Shaping a minibinder for a sand fly protein

The target is the putative major epididymal secretory protein he1 of Phlebotominae, possibly just one domain of it: MLRYLILAAFIPAILATEGVTTCAAGHDSPIQVTVEGCPVAPCDITLGGEAIMRVVFQAYQDIPSFSPRTIAFLLGIPVPYTLPPEIVNHACDHLEDGECPIPYGTVVTYVFRLPVGPNYPPTNNLQIELSLMDPSNNVINCVRVPINAVP

The starting design is a helical minibinder of 75 residues: DEEAEKRLQKILSEFDDEEDKEKYKFYYQLYKEYKALTSEEEKEAFKERSTEKVFELAPKYSPEFVFKQIFFILQ

Co-folded model of the target and the binder:
């Protein structure tokens, strides 16, 4: 009885968003990415709102700190997406189950909030690339998420 | 295509600022290069090299400005 309850507690509430993709060859991927409210990409994100992404990853070296970097691809054309300094500079404060420094081998969950400005045009066929960067500007891991920006 | 070129020249003629003209030309060039690609492998390679160039050359572009311009050029 108790064994069944433990197994059931781990199965459906933490499933990854379907349809997220890897970045270019040579970059590590997170173990799992879950976009809140989006079981299947492309994910609808309301203009003027935010997307919330849970990024589960393993440290393949000691990580003293990290920061998110975003770029949007609009029909394949790259557009830098500038994040607010409080998101970029305080990523370590948004680990659900760990803290920086992250020791080698540790698995952590980063809760990334992507604000979406109200002044963008409504657009389909976007792809958000999220990279987690170490202090030396190396890519720790990278993922791409298809999105629609909706009114 | 010829319609996109016409729209670019119209946009350029409406600028008061040479720096803004250079921003439009930069993205117009990316549009032309991307449009010429025929395979997914080429498109992926384009994303790699253009991302590097965008981070190098356009750190001061407002994302809202860039999205509106690409959307305008591609229509």
């Amino acid at each position: 009885m108790l064994r069944y309850l433990i197994l059931a507690a781990f199965i459906p509430a933490i499933l990854a968003t379907e349809g997220v993709t890897t970045c270019a060859a040579g970059h590590d991927s997170p173990i799992q990415v879950t976009v809140e409210g989006c079981p299947v990409a492309p994910c609808d994100i309301t203009l003027g709102g935010e997307a919330i992404m849970r990024v589960v990853f393993q440290a393949y070296q000691d990580i003293p700190s990290f920061s998110p970097r975003t770029i949007a691809f609009l029909l394949g054309i790259p557009v830098p997406y500038t994040l607010p300094p409080e998101i970029v500079n305080h990523a370590c404060d948004h680990l659900e189950d760990g803290e920086c420094p992250i020791p080698y081998g540790t698995v952590v969950t980063y809760v990334f909030r992507l604000p979406v400005g109200p002044n963008y045009p409504p657009t389909n066929n976007l792809q958000i690339e999220l990279s987690l960067m170490d202090p030396s500007n190396n890519v720790i891991n990278c993922v791409r998420v298809p999105i629609n920006a909706v009114p | 295509d010829e319609e996109a070129e016409k729209r670019l020249q119209k946009i350029l003629s409406e600028f008061d600022d040479e720096e803004d003209k250079e921003k439009y030309k930069f993205y117009y060039q990316l549009y032309k290069e991307y449009k010429a690609l025929t395979s997914e492998e080429e498109k992926e390679a384009f994303k790699e090299r253009s991302t590097e160039k965008v981070f190098e050359l356009a750190p001061k572009y407002s994302p809202e400005f860039v999205f509106k311009q690409i959307f305008f050029i591609l229509q």

The site centres on the target's strand and loop residues from Arg69 to Thr82, a largely nonpolar stretch. It also includes Ala24, His27, the loop from Gly117 to Thr123, and the polar strand residues Gln127, Glu129 and Arg144. The binder approaches with helices 2, 3 and 4. All structures and binding effects here are computed, not measured, and may be mistaken.

Q: In the first step, does Val66Leu retain, exceed or fall short of the starting design's predicted binding?

A: It exceeds it by a wide margin. In binder helix 4, valine rests on the target's Val79, whereas leucine meets Pro80. Binder Tyr27 also moves onto Pro80, and Leu30 picks up Pro78. The longer side chain probably fits this proline-rich surface better. Leu66 is carried forward.

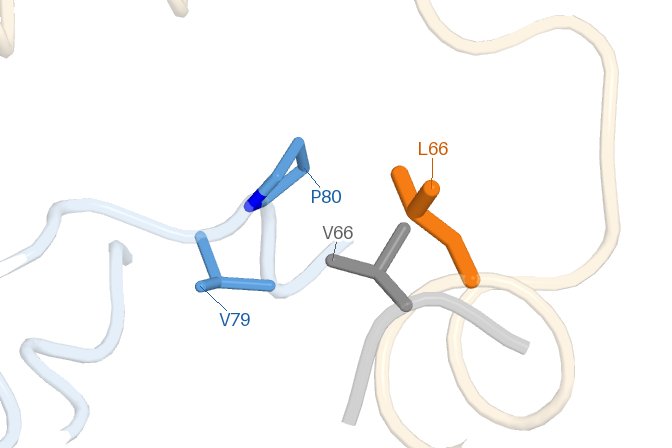
Val66Leu beside target Val79 and Pro80, with the old side chain gray, the new one orange and target residues blue. Each close-up shows one of several predicted models, with close polar atoms joined by dashes; the text counts only contacts that most of the models share.

Q: Does Tyr27His with Pro63Glu weaken the modelled interaction?

A: No, it is predicted to tighten. In binder helix 2, histidine keeps tyrosine's contact with target Pro80. In helix 4, proline lay against target Thr82, while glutamate only grazes Tyr120. The binder shifts, bringing its Tyr61 onto target Pro80 and Thr82. That repositioning may explain the gain, though this step cannot divide the credit. Both changes stay.

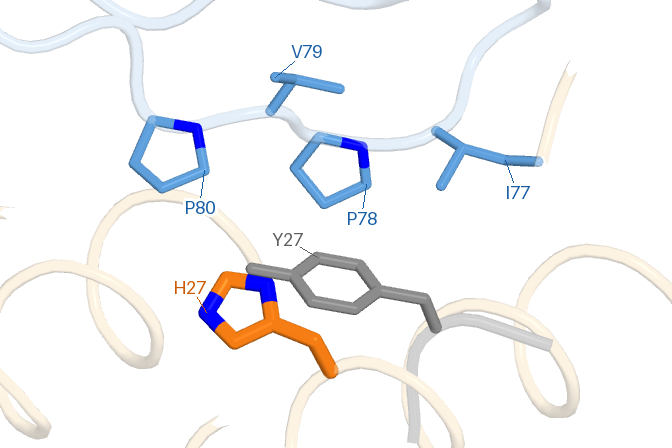
Tyr27His near target Ile77, Pro78, Val79 and Pro80.

Q: For predicted binding, is Tyr61Ile an upgrade or a downgrade?

A: A large downgrade. This binder loop residue lies against target Pro80 and hydrogen bonds through its backbone to Thr82. Isoleucine keeps the proline contact but loses the bond. Since the bond comes from the backbone, the aromatic ring probably helps indirectly, by positioning the loop. Tyr61 remains.

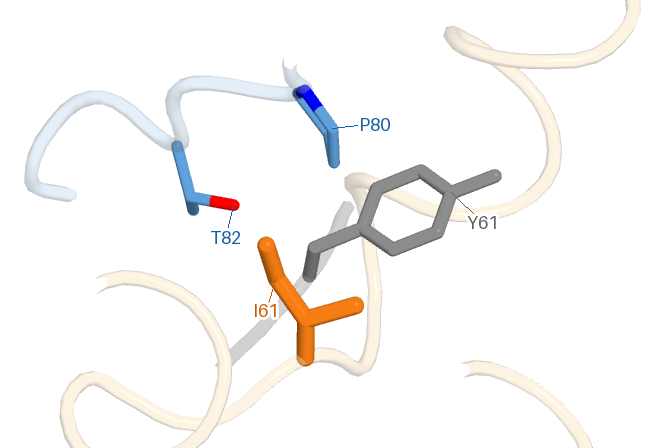
Tyr61Ile with target Pro80 and Thr82.

Q: Does Phe67Ile with Phe71Lys impair computed binding?

A: No, predicted binding improves. Both sit in binder helix 4. Isoleucine touches target Asn119 and Tyr120 just as phenylalanine did, while lysine largely gives up the contact with Pro121. Elsewhere, binder Glu48 gains a hydrogen bond to target His27, and binder Phe55 reaches Pro80. Shedding bulky rings may let the binder settle differently, but neither change is tested alone. The pair joins the best design so far.

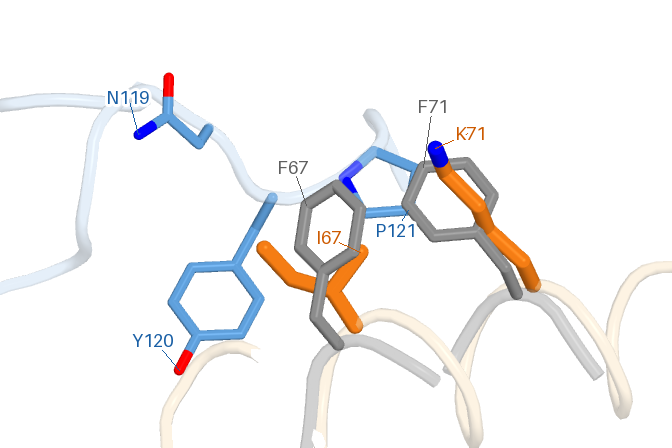
Phe67Ile and Phe71Lys beside target Asn119, Tyr120 and Pro121.

Q: Does Tyr34Val with Gln69Tyr compromise modelled binding relative to the best design so far?

A: Yes, severely, in the prediction. Tyr34 in binder helix 2 covers target Leu75, Gly76 and Ile77 and hydrogen bonds to the Leu75 backbone; valine loses Leu75 altogether. In helix 4, replacing Gln69 adds contact with target Ile77 but removes a bond to the Pro78 backbone. Exposed backbone groups benefit from polar partners, so either loss could matter. Neither change is kept.

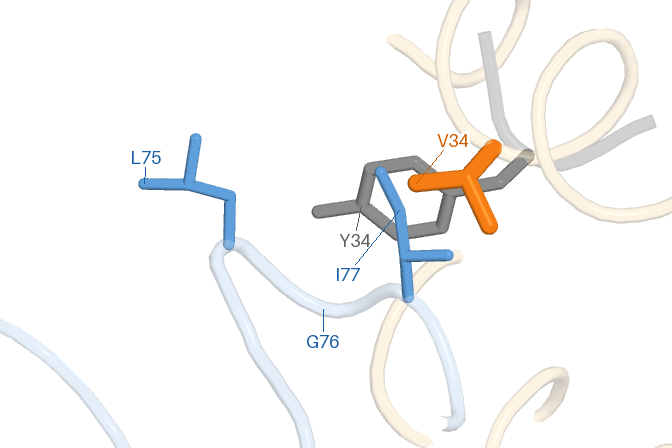
Tyr34Val next to target Leu75, Gly76 and Ile77.

Q: Following Thr51Tyr, how does the binder compare with the best design so far?

A: It is predicted to bind far worse. Both side chains touch target Ile71 from binder helix 3, but with tyrosine the neighbouring Lys47, Glu48 and Phe55 lose contacts with target Arg144, His27 and Pro80, respectively. The ring probably needs more room than this spot offers. Thr51 stays.

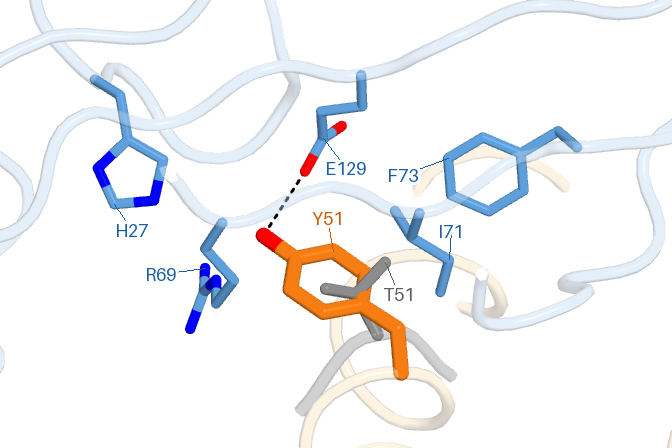
Thr51Tyr among target His27, Arg69, Ile71, Phe73 and Glu129.

Q: Does Ser50Arg retain, exceed or fall short of the predicted binding of the best design so far?

A: It falls far short. Serine in binder helix 3 sits against target Pro78. With arginine, no reliable bound arrangement emerges, so there are no new contacts to read. A long, charged side chain plausibly cannot fit against this nonpolar surface. Serine is retained.

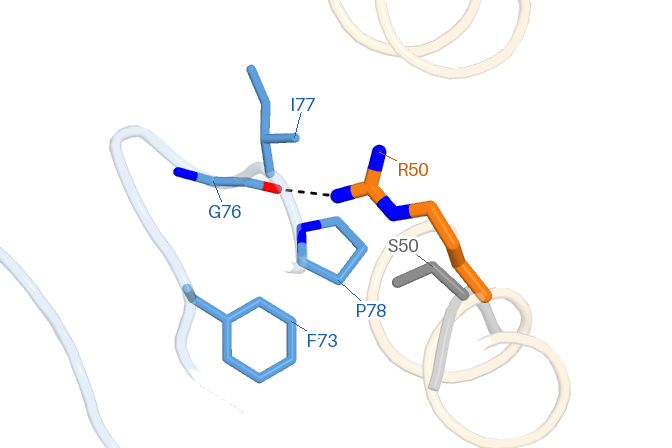
Ser50Arg with target Phe73, Gly76, Ile77 and Pro78.

Q: Does His27Tyr in the binder weaken the modelled interaction?

A: Yes, it is predicted to weaken greatly. Histidine rests on target Pro80, whereas the restored tyrosine only brushes Pro78. Tyrosine did reach Pro80 earlier, so the preference probably depends on the surroundings: as the binder now sits, the smaller ring seems to fit better. The binder keeps His27.

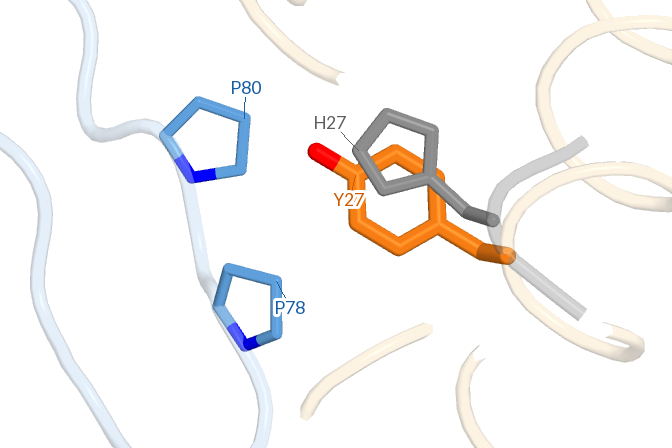
His27Tyr near target Pro78 and Pro80.

Q: For predicted binding, is Leu30Phe an upgrade or a downgrade?

A: A downgrade. Leucine in binder helix 2 hardly reaches target Pro78, and phenylalanine makes fuller contact. However, binder Val54 loses that same proline, Phe55 loses Pro80 and Lys60 loses Thr82. The ring seems to gain its place at its neighbours' expense, and Leu30 stays.

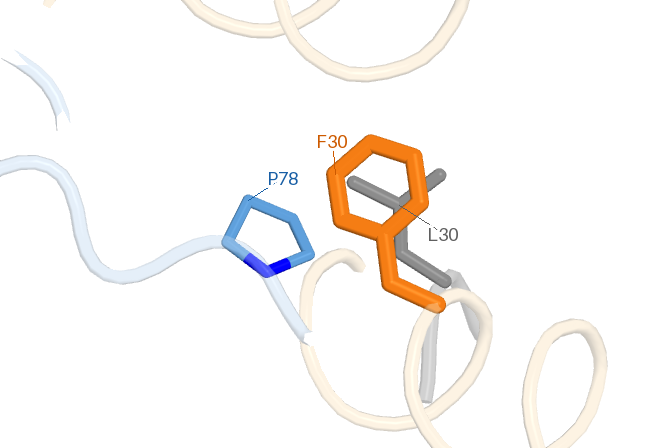
Leu30Phe beside target Pro78.

Q: Does Tyr61Leu with Leu74Glu impair computed binding?

A: Yes, predicted binding suffers badly. Like isoleucine before it, leucine in the binder loop touches target Pro80 but loses the backbone bond to Thr82. In helix 4, glutamate keeps the contacts with the target's Leu74 and Thr123 and adds a hydrogen bond to Thr123. Placing a charge against leucine may cost something, although losing Tyr61 could be explanation enough. Both changes are dropped.

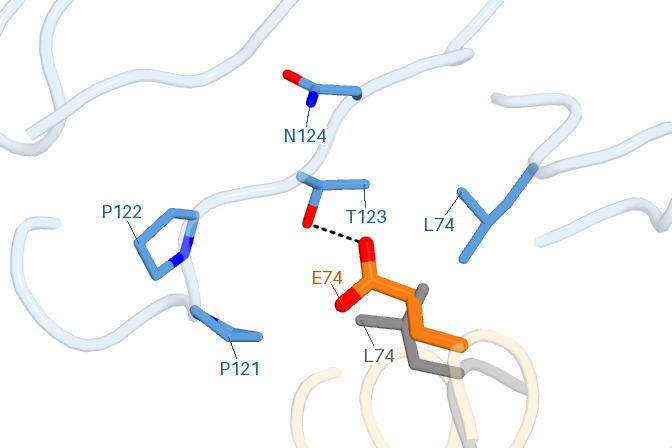
The binder's Leu74Glu with target Leu74 and Pro121 through Asn124.

Q: Does Phe46Tyr with Lys47Phe compromise modelled binding relative to the best design so far?

A: Yes, the predicted loss is large. In binder helix 3, Phe46 only skims target Gly76 and Pro78, and tyrosine adds a hydrogen bond to the Gly76 backbone. Lys47 lies against target Phe73 and Arg144 and bonds to Gln127. Phenylalanine keeps the packing, adds Gly76 and removes the positive charge near Arg144, but cannot make that bond, which may matter more. The pair is set aside.

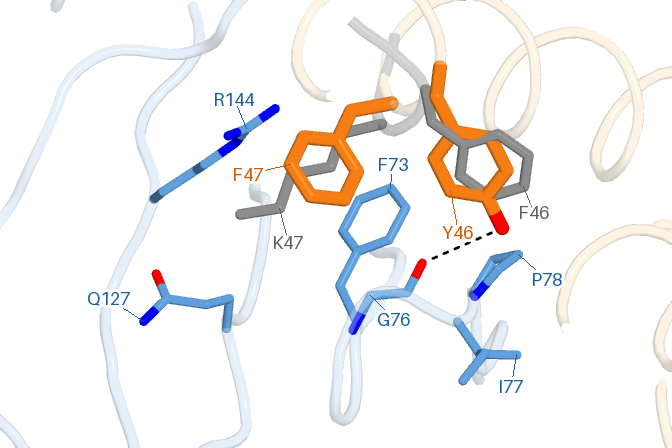
Lys47Phe and Phe46Tyr with target Phe73, Gly76, Ile77, Pro78, Gln127 and Arg144.

Q: Following Glu44Asp and Lys47Tyr, how does the binder compare with the best design so far?

A: It is expected to bind much worse. Glu44 in binder helix 3 forms a salt bridge with target Arg144, while the shorter aspartate finds no lasting partner. Tyrosine at 47 trades the bond to target Gln127 for bonds to Glu129 and Arg144. These apparently do not make up for what is lost, and neither change survives.

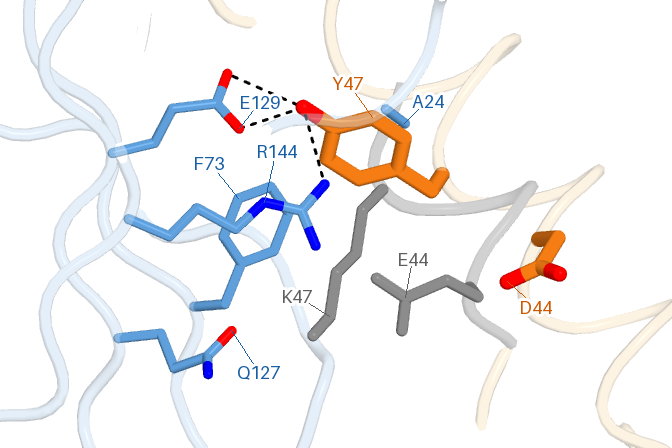
Lys47Tyr and Glu44Asp near target Ala24, Phe73, Gln127, Glu129 and Arg144.

Q: Does Phe55Tyr retain, exceed or fall short of the predicted binding of the best design so far?

A: It falls short by a long way. Phenylalanine in binder helix 3 spans target Arg69, Ile71 and Pro80. Tyrosine's hydroxyl bonds to target Glu129, but the ring leaves Pro80, and binder Glu44 loses its salt bridge. Making the new bond may pull the helix out of position. Phe55 remains.

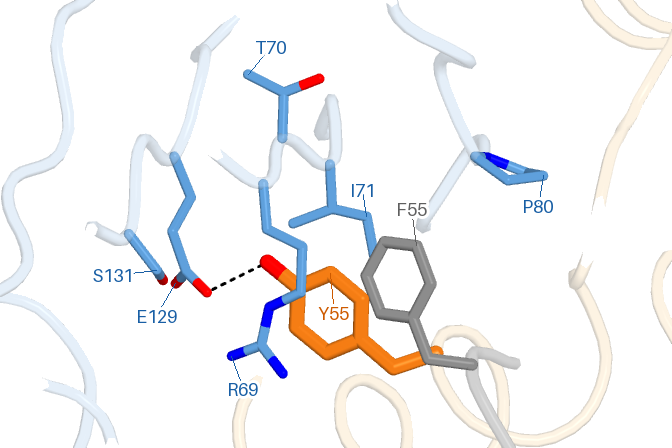
Phe55Tyr among target Arg69, Thr70, Ile71, Pro80, Glu129 and Ser131.

Q: Does Tyr34Met with Lys47Arg weaken the modelled interaction?

A: Yes, it is predicted to weaken. Methionine in binder helix 2 keeps target Gly76 and Ile77 but, like valine, loses Leu75 and its backbone bond. Arginine in helix 3 still touches target Phe73 and carries a like charge near Arg144, yet no longer bonds to Gln127. Either missing bond could be responsible. Tyr34 and Lys47 stay.

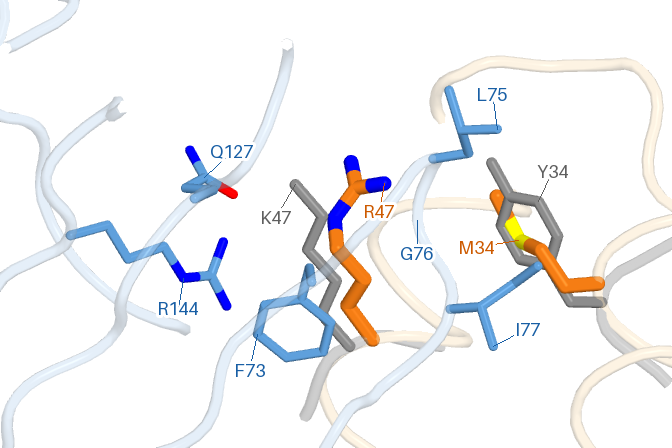
Lys47Arg and Tyr34Met with target Phe73, Leu75, Gly76, Ile77, Gln127 and Arg144.

Q: For predicted binding, is Glu44Met with Lys47Arg an upgrade or a downgrade?

A: A downgrade. Uncharged methionine cannot form the salt bridge to target Arg144 and makes no stable contact, while arginine again misses Gln127. Binder helix 3 now presents a positive charge to Arg144 without Glu44 to offset it, which is probably unfavorable. Neither change is adopted.

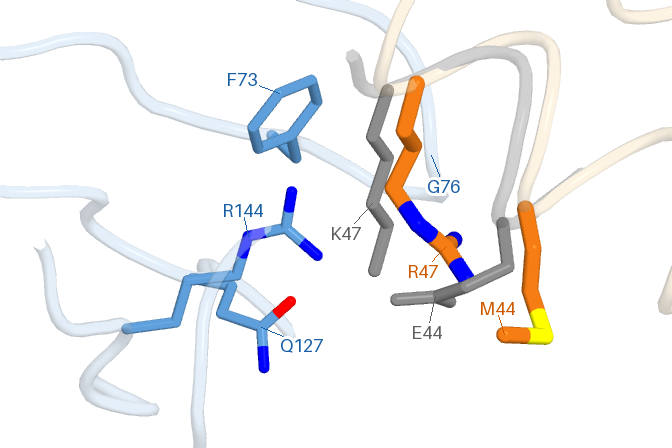
Lys47Arg and Glu44Met near target Phe73, Gly76, Gln127 and Arg144.

Q: Does Thr51Val with Gln69Met impair computed binding?

A: Yes, predicted binding declines. Valine, similar in size to threonine, keeps target Ile71 and adds Phe73 from binder helix 3. Methionine in helix 4 keeps target Val79 but loses glutamine's bond to the Pro78 backbone. Binder His27 bonds there instead and leaves Pro80. That rearrangement may outweigh the added packing, though the two changes cannot be separated. Both are discarded.

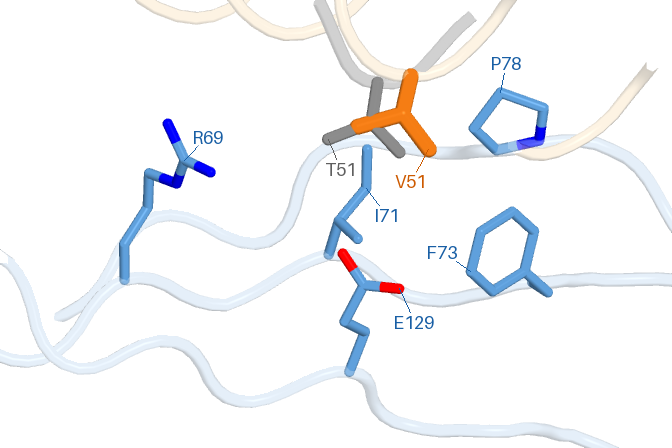
Thr51Val with target Arg69, Ile71, Phe73, Pro78 and Glu129.

Q: Does Lys47Ala with Thr51Ala compromise modelled binding relative to the best design so far?

A: Yes, heavily, by the prediction. In binder helix 3, alanine at 47 keeps target Phe73 but loses Gln127 and Arg144, and Glu44's salt bridge disappears too. Alanine at 51 adds target Phe73 and Pro78 to its Ile71 contact, perhaps because the helix moves closer. The lost polar contacts are a plausible cause, and the pair is not kept.

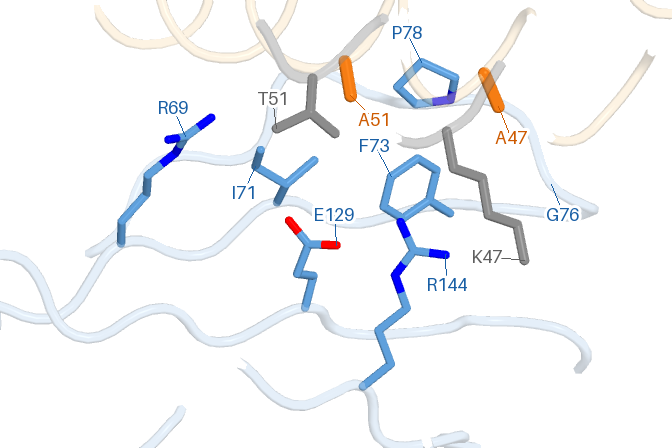
Lys47Ala and Thr51Ala with target Arg69, Ile71, Phe73, Gly76, Pro78, Glu129 and Arg144.

The best design overall carries Tyr27His, Pro63Glu, Val66Leu, Phe67Ile and Phe71Lys. It is predicted to bind far better than the start, with a confidently modelled interface: DEEAEKRLQKILSEFDDEEDKEKYKFHYQLYKEYKALTSEEEKEAFKERSTEKVFELAPKYSEEFLIKQIKFILQ

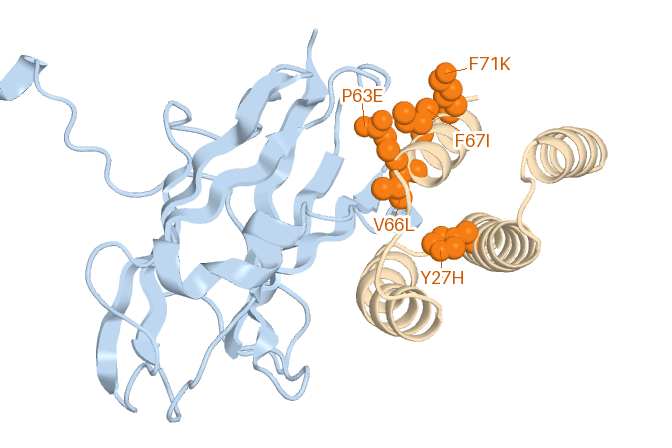
The final complex, with the target pale blue, the binder pale orange and side chains that differ from the start as orange spheres.

The predictions favor a close fit around the target's Pro78 to Thr82. On the binder, that means leucine at 66, histidine at 27, phenylalanine at 55 and tyrosine at 61, all meeting Pro80, with compact serine and threonine at 50 and 51. Binder Tyr31, Val54, Ile70, Ile73 and Leu74 supply further packing, though none is tested alone. Facing the target's Asn119 to Pro121, Ile67 and Lys71 together are preferred to the original phenylalanines.

The predictions also favor particular polar partners: binder Tyr34 and Gln69 for the target backbone at Leu75 and Pro78, Glu44 for Arg144, and Lys47 for Gln127. These are only ever changed in pairs, so their individual worth is uncertain. Binder Glu48's bond to target His27 also vanishes in many of the poorer variants.

The modelled target disfavors extra bulk at binder positions 27, 30, 50 and 51, and aliphatic replacements for Tyr61. A new hydrogen bond or fuller local contact is no guarantee of better predicted binding when the neighbouring residues lose their hold.